# A minibinder on a MarR family regulator

The starting design is a 70-residue helical minibinder that lays its first and third helices against a largely acidic face of its target, a MarR family transcriptional regulator from Pseudomonadota. All structures here are models, and every effect on binding is a prediction drawn from them.

Target sequence: MVSTNMPPYRVSLAGLLLAAREAVMAPIRPCLRDAGVTDQQWRVLRALSDEGALDLGSLAAHALLHPPSATRIIKDMADRGLIQRAVDPANKRRIILQLTEAGEDLVHDASPQIIDVLDSYAADLGTARLAALRRELQALIDIIGKEEARRN

Starting binder: SFEARVQRYADYYIRKDPALREIIERHAEEQREKARSLSPEEQRQLAAEVGKRFYLEYKKLRREREAAAQ

A model of the two together, with the target as the first chain:
Amino acid sequence: MVSTNMPPYRVSLAGLLLAAREAVMAPIRPCLRDAGVTDQQWRVLRALSDEGALDLGSLAAHALLHPPSATRIIKDMADRGLIQRAVDPANKRRIILQLTEAGEDLVHDASPQIIDVLDSYAADLGTARLAALRRELQALIDIIGKEEARRN
Amino acid sequence: SFEARVQRYADYYIRKDPALREIIERHAEEQREKARSLSPEEQRQLAAEVGKRFYLEYKKLRREREAAAQ
């Protein structure tokens, strides 16, 4: 590994990823505010909408949340009537989580505006370039995950 | 475009339940001609309305399947 001067943070890998995420999310946040949910709550809604019912650990992983945060957020959303939980009859220690009809309604009602924003990114950047970007980000995630698994 | 937006909704719900394909494609076809005479903003609104019809069919089918699983 060649050691070089540390680049300014905003153009380092970590800085660019943070800045890119913030840029992508900025036009989406008003849509989420109008829907009455936070970014983290939206990720939980999407995970359950996309995957169906999930246990707590799987939901946290799909929503990209730390488990303590996921537990609190899920409780708040259950209190709002967006998520329901049940004990698995075959394993009473297992909590199964799914969207209520109100949760499904919220996802459906909010999606058109968010789709409009996502469509604007594809139009501005180009569908081929956006696809290539997603592919490289997935490759980076996969490579780093393999290295962490080897160290543990 | 209307076609692209409606196809995205269709793909999403057909992935959730493939039995919806015929009904979804019929709803999309019924509105295609109307969309051609609309402004881009009106096309977006119409596509969202068509997406809502897909969602309602999905909810109906989900309820029927849950009832049958009793």
């Amino acid at each position: 590994m060649v050691s070089t001067n540390m680049p300014p943070y905003r153009v380092s890998l970590a800085g660019l990823l943070l800045a890119a995420r913030e840029a992508v999310m900025a036009p989406i946040r008003p849509c989420l505010r109008d829907a009455g949910v936070t970014d983290q709550q939206w990720r939980v809604l999407r995970a359950l909408s996309d995957e169906g019912a999930l246990d707590l650990g799987s939901l946290a992983a799909h929503a990209l949340l730390h488990p303590p945060s996921a537990t609190r957020i899920i409780k708040d959303m259950a209190d709002r009537g967006l998520i329901q939980r049940a004990v698995d009859p075959a394993n009473k220690r297992r909590i199964i989580l799914q969207l209520t009809e109100a949760g499904e309604d919220l996802v459906h009602d909010a999606s058109p505006q968010i789709i409009d924003v996502l469509d604007s990114y594809a139009a501005d950047l180009g569908t081929a370039r956006l696809a290539a970007l997603r592919r490289e980000l997935q490759a980076l995630i996969d490579i780093i995950g393999k290295e962490e698994a080897r160290r543990n | 475009s209307f076609e692209a937006r409606v196809q995205r909704y269709a793909d999403y719900y057909i992935r959730k339940d493939p039995a919806l394909r015929e009904i979804i494609e019929r709803h999309a076809e019924e509105q295609r001609e109307k969309a051609r005479s609309l402004s881009p903003e009106e096309q977006r609104q119409l596509a969202a309305e068509v997406g809502k019809r897909f969602y309602l069919e999905y909810k109906k089918l989900r309820r029927e399947r849950e009832a049958a699983a009793q």

On the binder's first helix, Arg5 and Arg8 reach the target's Asp116 and Asp119, while Tyr12 and Lys16 meet target Ser49. On its third helix, Tyr55 lies over target Glu104, Asp105 and His108, and Lys59, Arg62 and Arg63 pair with nearby carboxylates.

Each mutant carries a pair of binder mutations, so neither can take sole credit or blame. It is compared with the parent sequence, meaning the best design so far.

## Along the two contact helices

Is R5Y + Y58K harmful or helpful? Harmful, the prediction suggests. In the parent sequence, Arg5 forms salt bridges with target Asp116 and Asp119, and Tyr58 only grazes target Glu104. The mutant cannot be placed reliably, so its contacts are unknown. Tyrosine lacks the charge those aspartates attract, which may account for the decline.

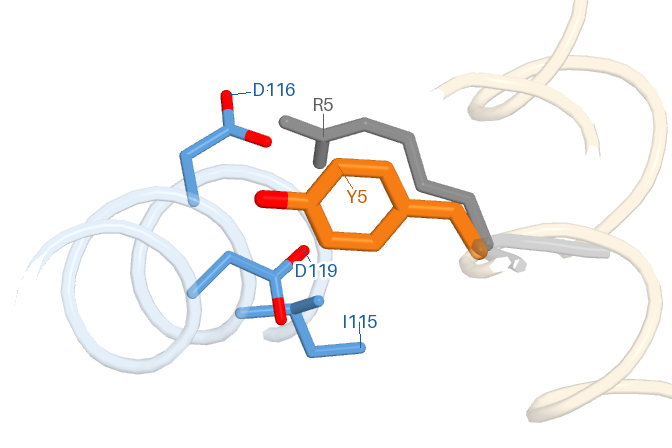
R5Y near target Ile115, Asp116 and Asp119, overlaid on the parent pose, with the old side chain gray, the new one orange and target residues blue. Throughout, dashed lines are the polar contacts of just the one model drawn; the description keeps to bonds found in a majority of the models.

Would Y12S + K52E bind the target better or worse than the parent sequence? Better, as modeled. Tyr12 hydrogen-bonds to target Ser49 and Asp50, which the small serine scarcely reaches. On the third helix, Lys52 rests against target His108, whereas Glu52 hydrogen-bonds to it, a natural pairing of carboxylate and imidazole.

Elsewhere, binder Tyr58 now packs against and hydrogen-bonds to target Glu104. Binder Tyr13 loses its bond to His108, and Ala48 and Tyr55 give up some packing. The new bonds may outweigh these losses, and both mutations are carried forward.

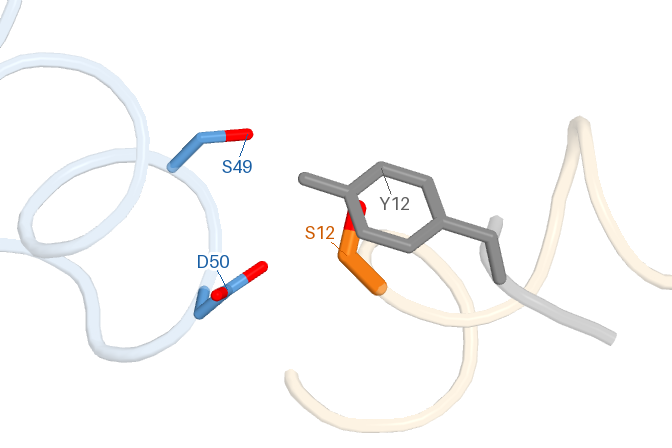
Y12S beside target Ser49 and Asp50.

Would Y55H + R62K disrupt binding? No, it is predicted to enhance it. Tyr55 hydrogen-bonds to the target backbone at Glu104 and Asp105. The smaller histidine gives up those bonds but keeps one to the Asp105 side chain and packs against Glu104 and His108. Lys62 loses arginine's packing, retains the salt bridge to target Glu104 and adds a hydrogen bond to the backbone of target Leu99.

Binder Tyr13 also regains its bond to His108, Arg8 settles on target Ile115 and Lys16 bonds to target Ser49, although the Arg5 bridge to Asp119 and the Lys59 bridge to Glu101 disappear. A compact polar ring may let the helices seat more comfortably. This mutant becomes the parent sequence.

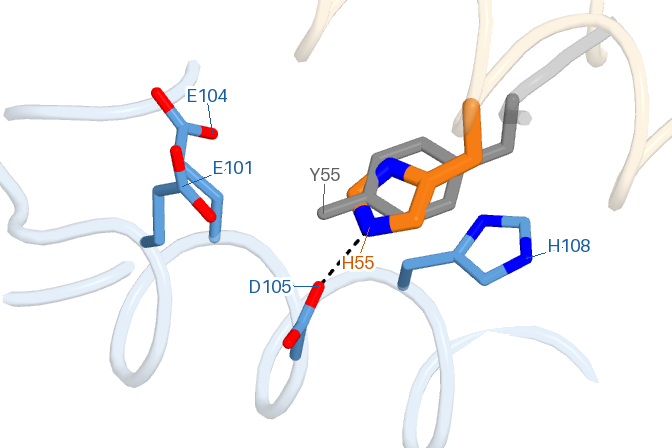
Y55H among target Glu101, Glu104, Asp105 and His108.

Is H55Q + R63D harmful or helpful? Very harmful, by prediction, and no dependable pose emerges. Glutamine can form hydrogen bonds, but it has no ring to replace His55 against target Glu104 and His108. Arg63 forms a salt bridge with target Glu101, so an aspartate there probably turns attraction into repulsion.

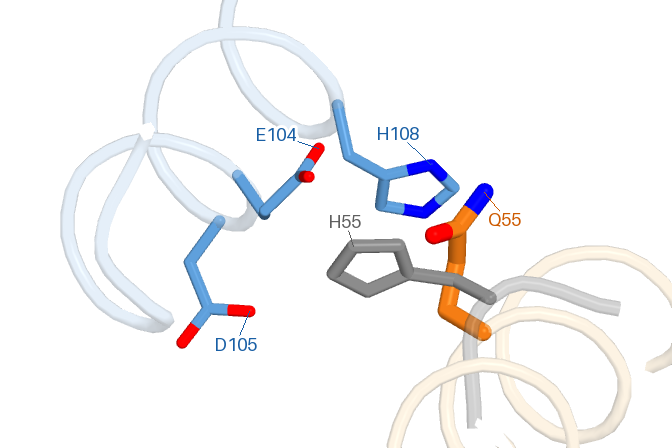
H55Q overlaid on the parent pose, near target Glu104, Asp105 and His108.

Would Y9T + R44K bind better or worse than the parent sequence? The model says worse. Tyr9, on the first helix, lightly brushes target His108 and Pro112, and threonine makes no lasting contact. Lys44, on the third, preserves arginine's salt bridge to target Asp116. Binder Arg8, however, stops packing against target Ile115. Perhaps the bulky tyrosine supports its neighbor, since the direct contacts change little.

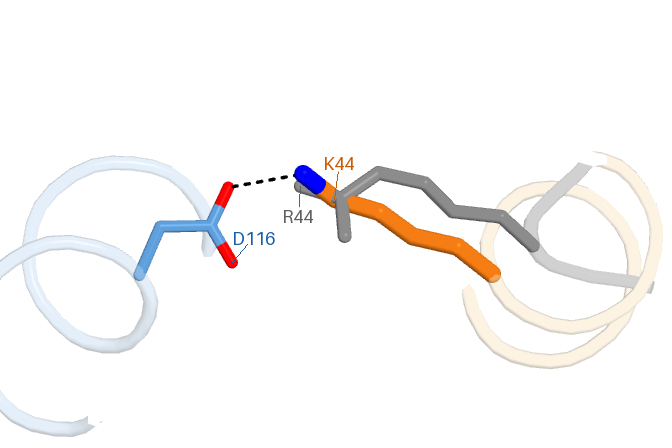
R44K beside target Asp116.

## Around His108 and the acidic patch beside it

Would Y13F + K59Y disrupt binding? Yes, severe disruption is predicted, with no trustworthy placement. Phenylalanine keeps the ring of Tyr13 but lacks the hydroxyl that can bond to target His108. Lys59 lies against target Glu101 and forms a salt bridge with Asp105, which neutral tyrosine cannot do. Either loss could matter.

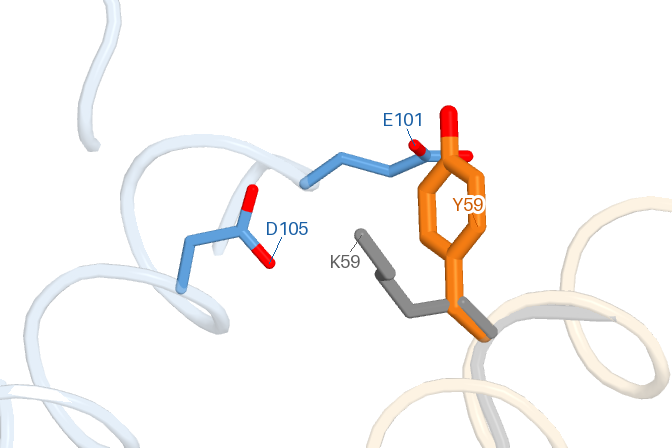
K59Y overlaid on the parent pose, near target Glu101 and Asp105.

Is G51S + K62T harmful or helpful? Very harmful, according to the model. Ser51, like the glycine it replaces on the third helix, only skims target His108. Threonine at 62 is short and uncharged, and it loses both the salt bridge to target Glu104 and the bond to the Leu99 backbone.

Binder Arg63 also stops packing against target Glu101, while Tyr9 gains contact with target Ile115. The loosened end of the third helix seems the likelier cause, though serine could contribute.

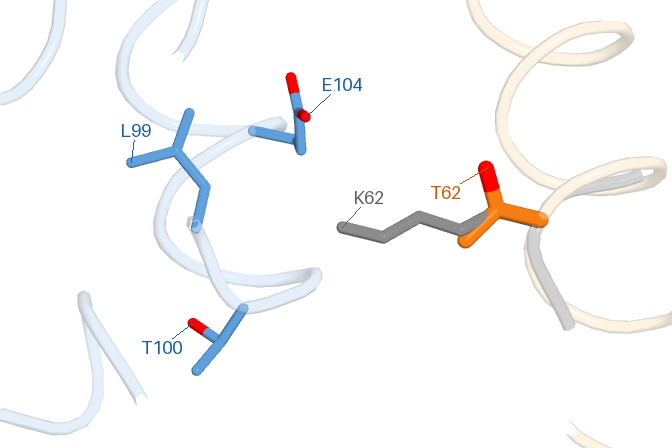
K62T near target Leu99, Thr100 and Glu104.

Would Y13L + E52Y bind better or worse than the parent sequence? Far worse, it is predicted, and the pose is uncertain. Both Tyr13 and Glu52 hydrogen-bond to target His108. Leucine's side chain cannot do so, and a tyrosine at 52 would hold its hydroxyl farther out. Removing Glu52 should ease an unfavorable approach to target Asp109, but any such relief appears insufficient.

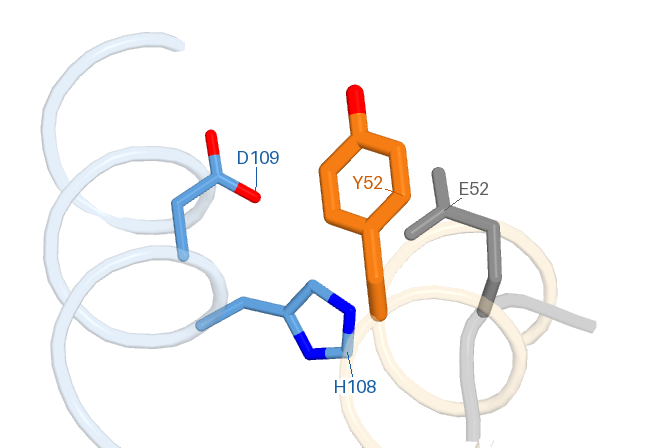
E52Y overlaid on the parent pose, near target His108 and Asp109.

Would Y58D + R63N disrupt binding? Yes, and badly, in a prediction that yields no settled pose. Tyr58 offers target Glu104 a packing surface and a hydrogen bond, whereas aspartate would bring a like charge. Asparagine is too short and neutral to reproduce the Arg63 salt bridge to target Glu101. Both mutations make the binder more negative opposite an acidic patch, a plausible reason for the result.

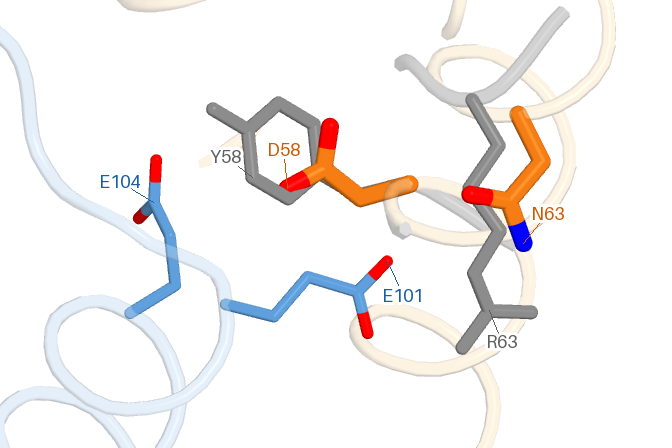
Y58D + R63N overlaid on the parent pose, near target Glu101 and Glu104.

Is H55Y + Y58L harmful or helpful? It is computed to be very harmful, leaving the binder without a reliable position. Tyrosine would replace His55 over target Glu104, Asp105 and His108, where it made good contacts in the starting design. Suspicion therefore leans toward Leu58, which cannot supply the Tyr58 hydrogen bond to Glu104, although the larger ring at 55 may also fit this parent less well.

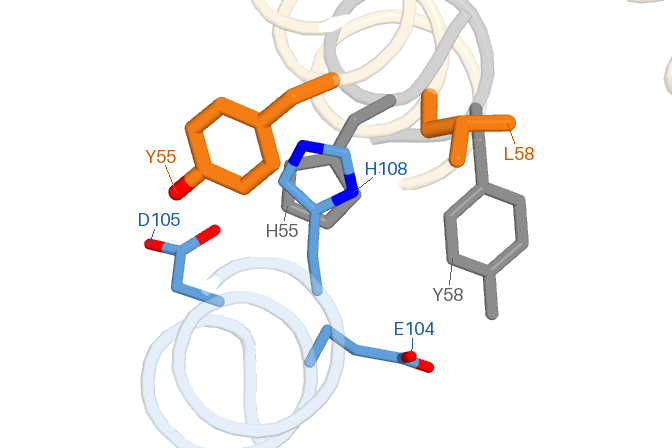
H55Y + Y58L overlaid on the parent pose, near target Glu104, Asp105 and His108.

## Toward the ends of the interface

Would R5L + H55S bind better or worse than the parent sequence? Much worse is the prediction, with no clear binding arrangement. Leucine cannot keep the Arg5 salt bridge to target Asp116. Serine is probably too small to cover target Glu104 and His108 or reach Asp105 as His55 does. The mutant may thus weaken the hold of both helices.

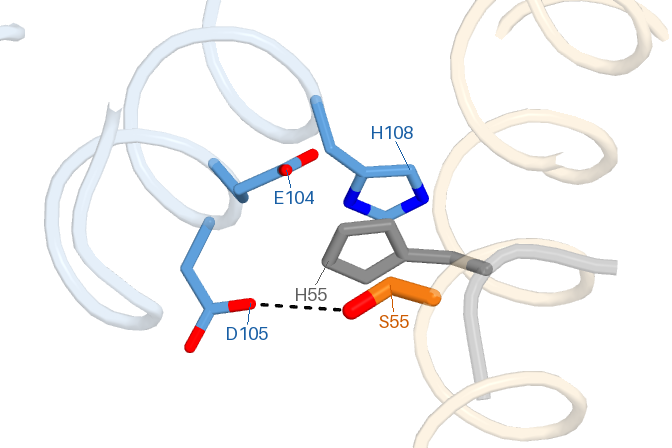
H55S near target Glu104, Asp105 and His108.

Would R8S + K62F disrupt binding? Yes, the modeled loss is large, and no convincing pose is found. Arg8 uses its long stem against target Ile115 and its charged tip against Asp119, and serine offers neither feature. Phenylalanine has no polar group to replace the Lys62 links to target Glu104 and the Leu99 backbone. Charge pairing is probably lost at both ends of the site.

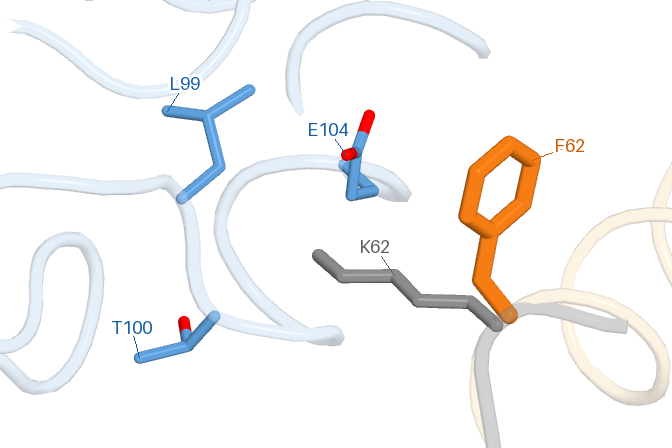
K62F overlaid on the parent pose, near target Leu99, Thr100 and Glu104.

Is Y9Q + R63Y harmful or helpful? Very harmful, the calculation suggests, and the binder's placement is unresolved. Glutamine removes the Tyr9 ring, which only brushes target His108 and Pro112. Tyrosine at 63 removes the charge that pairs with target Glu101. Every substitution tried at 63 accompanies a large predicted decline, which hints that this salt bridge matters.

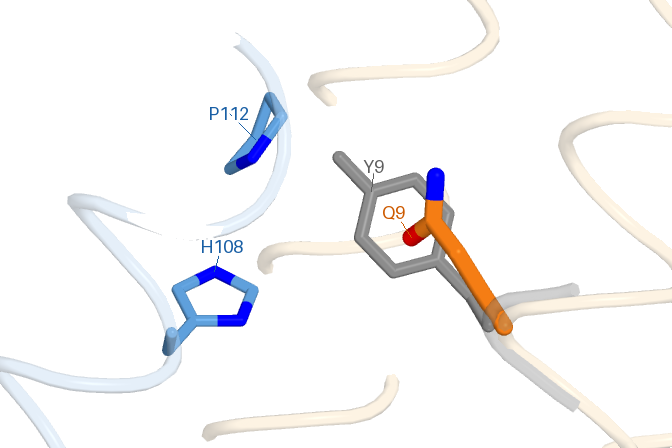
Y9Q overlaid on the parent pose, near target His108 and Pro112.

Would Y13M + E66D bind better or worse than the parent sequence? It is expected to bind far worse, and it has no dependable pose. Methionine lacks both the ring and the hydroxyl that Tyr13 presents to target His108. Glu66, late in the third helix, hardly meets the target's strand residues Gln84 and Gln98, so shortening it looks mild. Tyr13 is the likelier explanation, though aspartate also favors helices less than glutamate does.

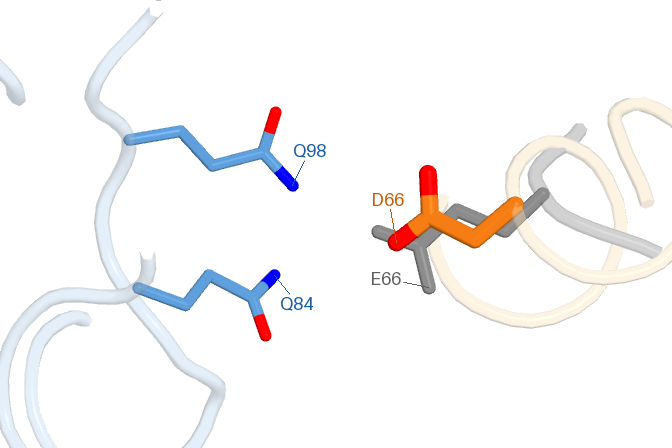
E66D overlaid on the parent pose, near target Gln84 and Gln98.

Would A48N + K62R disrupt binding? No, the model has it binding better. Ala48, on the third helix, makes no steady contact in the parent sequence, while the longer asparagine reaches target Pro112 and packs against it. Arg62 keeps lysine's links to target Glu104 and the Leu99 backbone.

On the first helix, Arg5 and Tyr9 now lie against target Ile115, and Arg5 recovers its salt bridge to Asp119. Fuller coverage of this nonpolar patch may explain the gain. Both mutations are kept.

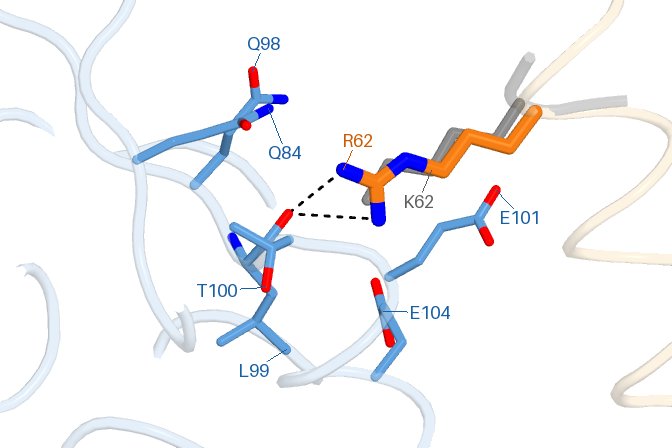
K62R among target Gln84, Gln98, Leu99, Thr100, Glu101 and Glu104.

Is S12I + R15Y harmful or helpful? Helpful, by prediction. Neither serine nor isoleucine at 12 holds a steady target contact, so the contacts reveal no direct role for that mutation. Arg15, also on the first helix, forms a salt bridge with target Asp50. Tyrosine trades it for packing against Asp50 and Glu51 and a hydrogen bond to Glu51.

Binder Arg8 also gains packing on target Leu118, as do Tyr9 and Tyr13 on His108. A closer fit along the helix may more than repay the lost charge pair, and both mutations are carried forward.

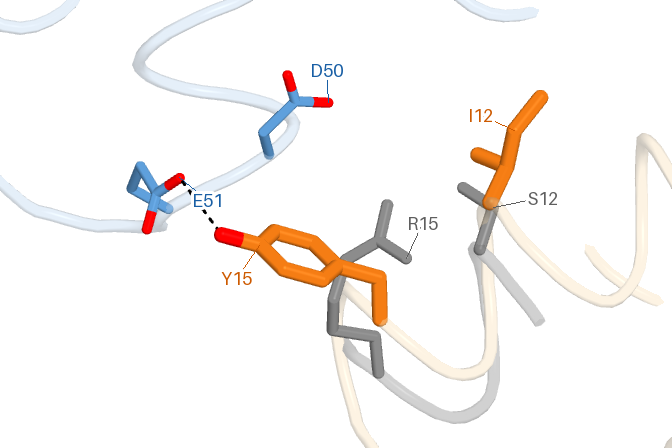
S12I + R15Y near target Asp50 and Glu51.

## The whole interface

That last mutant is the best design overall. It has a confidently modeled interface and is predicted to bind far better than the starting design. Its net mutations are Y12I + R15Y + A48N + K52E + Y55H, with position 62 back at arginine.

Final binder: SFEARVQRYADIYIYKDPALREIIERHAEEQREKARSLSPEEQRQLANEVGERFHLEYKKLRREREAAAQ

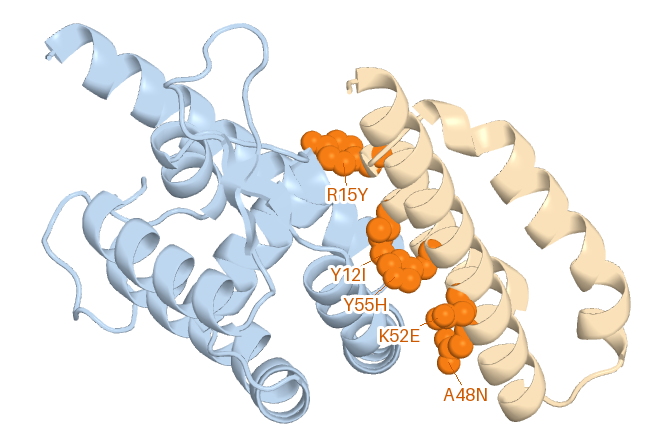
The final complex, with the target pale blue, the binder pale orange and side chains that differ from the start as orange spheres.

The predictions favor long, positive side chains at both ends of this site. Binder Arg5, Arg8 and Arg44 serve the target's Asp116 and Asp119, with the first two also covering Ile115. Binder Lys59, Arg63 and either lysine or arginine at 62 serve target Glu101, Glu104 and Asp105.

Between these ends, the models favor polar rings: binder Tyr9 and Tyr13 against target His108, His55 over Glu104 and His108, and Tyr58 against Glu104. Binder Glu52 adds a hydrogen bond to His108 despite nearby Asp109, Asn48 covers target Pro112, and Tyr15 suits target Asp50 and Glu51. Position 12 need not touch the target.

Although the mutations come in pairs, the predictions argue against removing the charge at binder positions 5, 8, 59, 62 or 63, placing aspartate at 58 or 63, or giving up the polar rings at 9, 13, 55 and 58.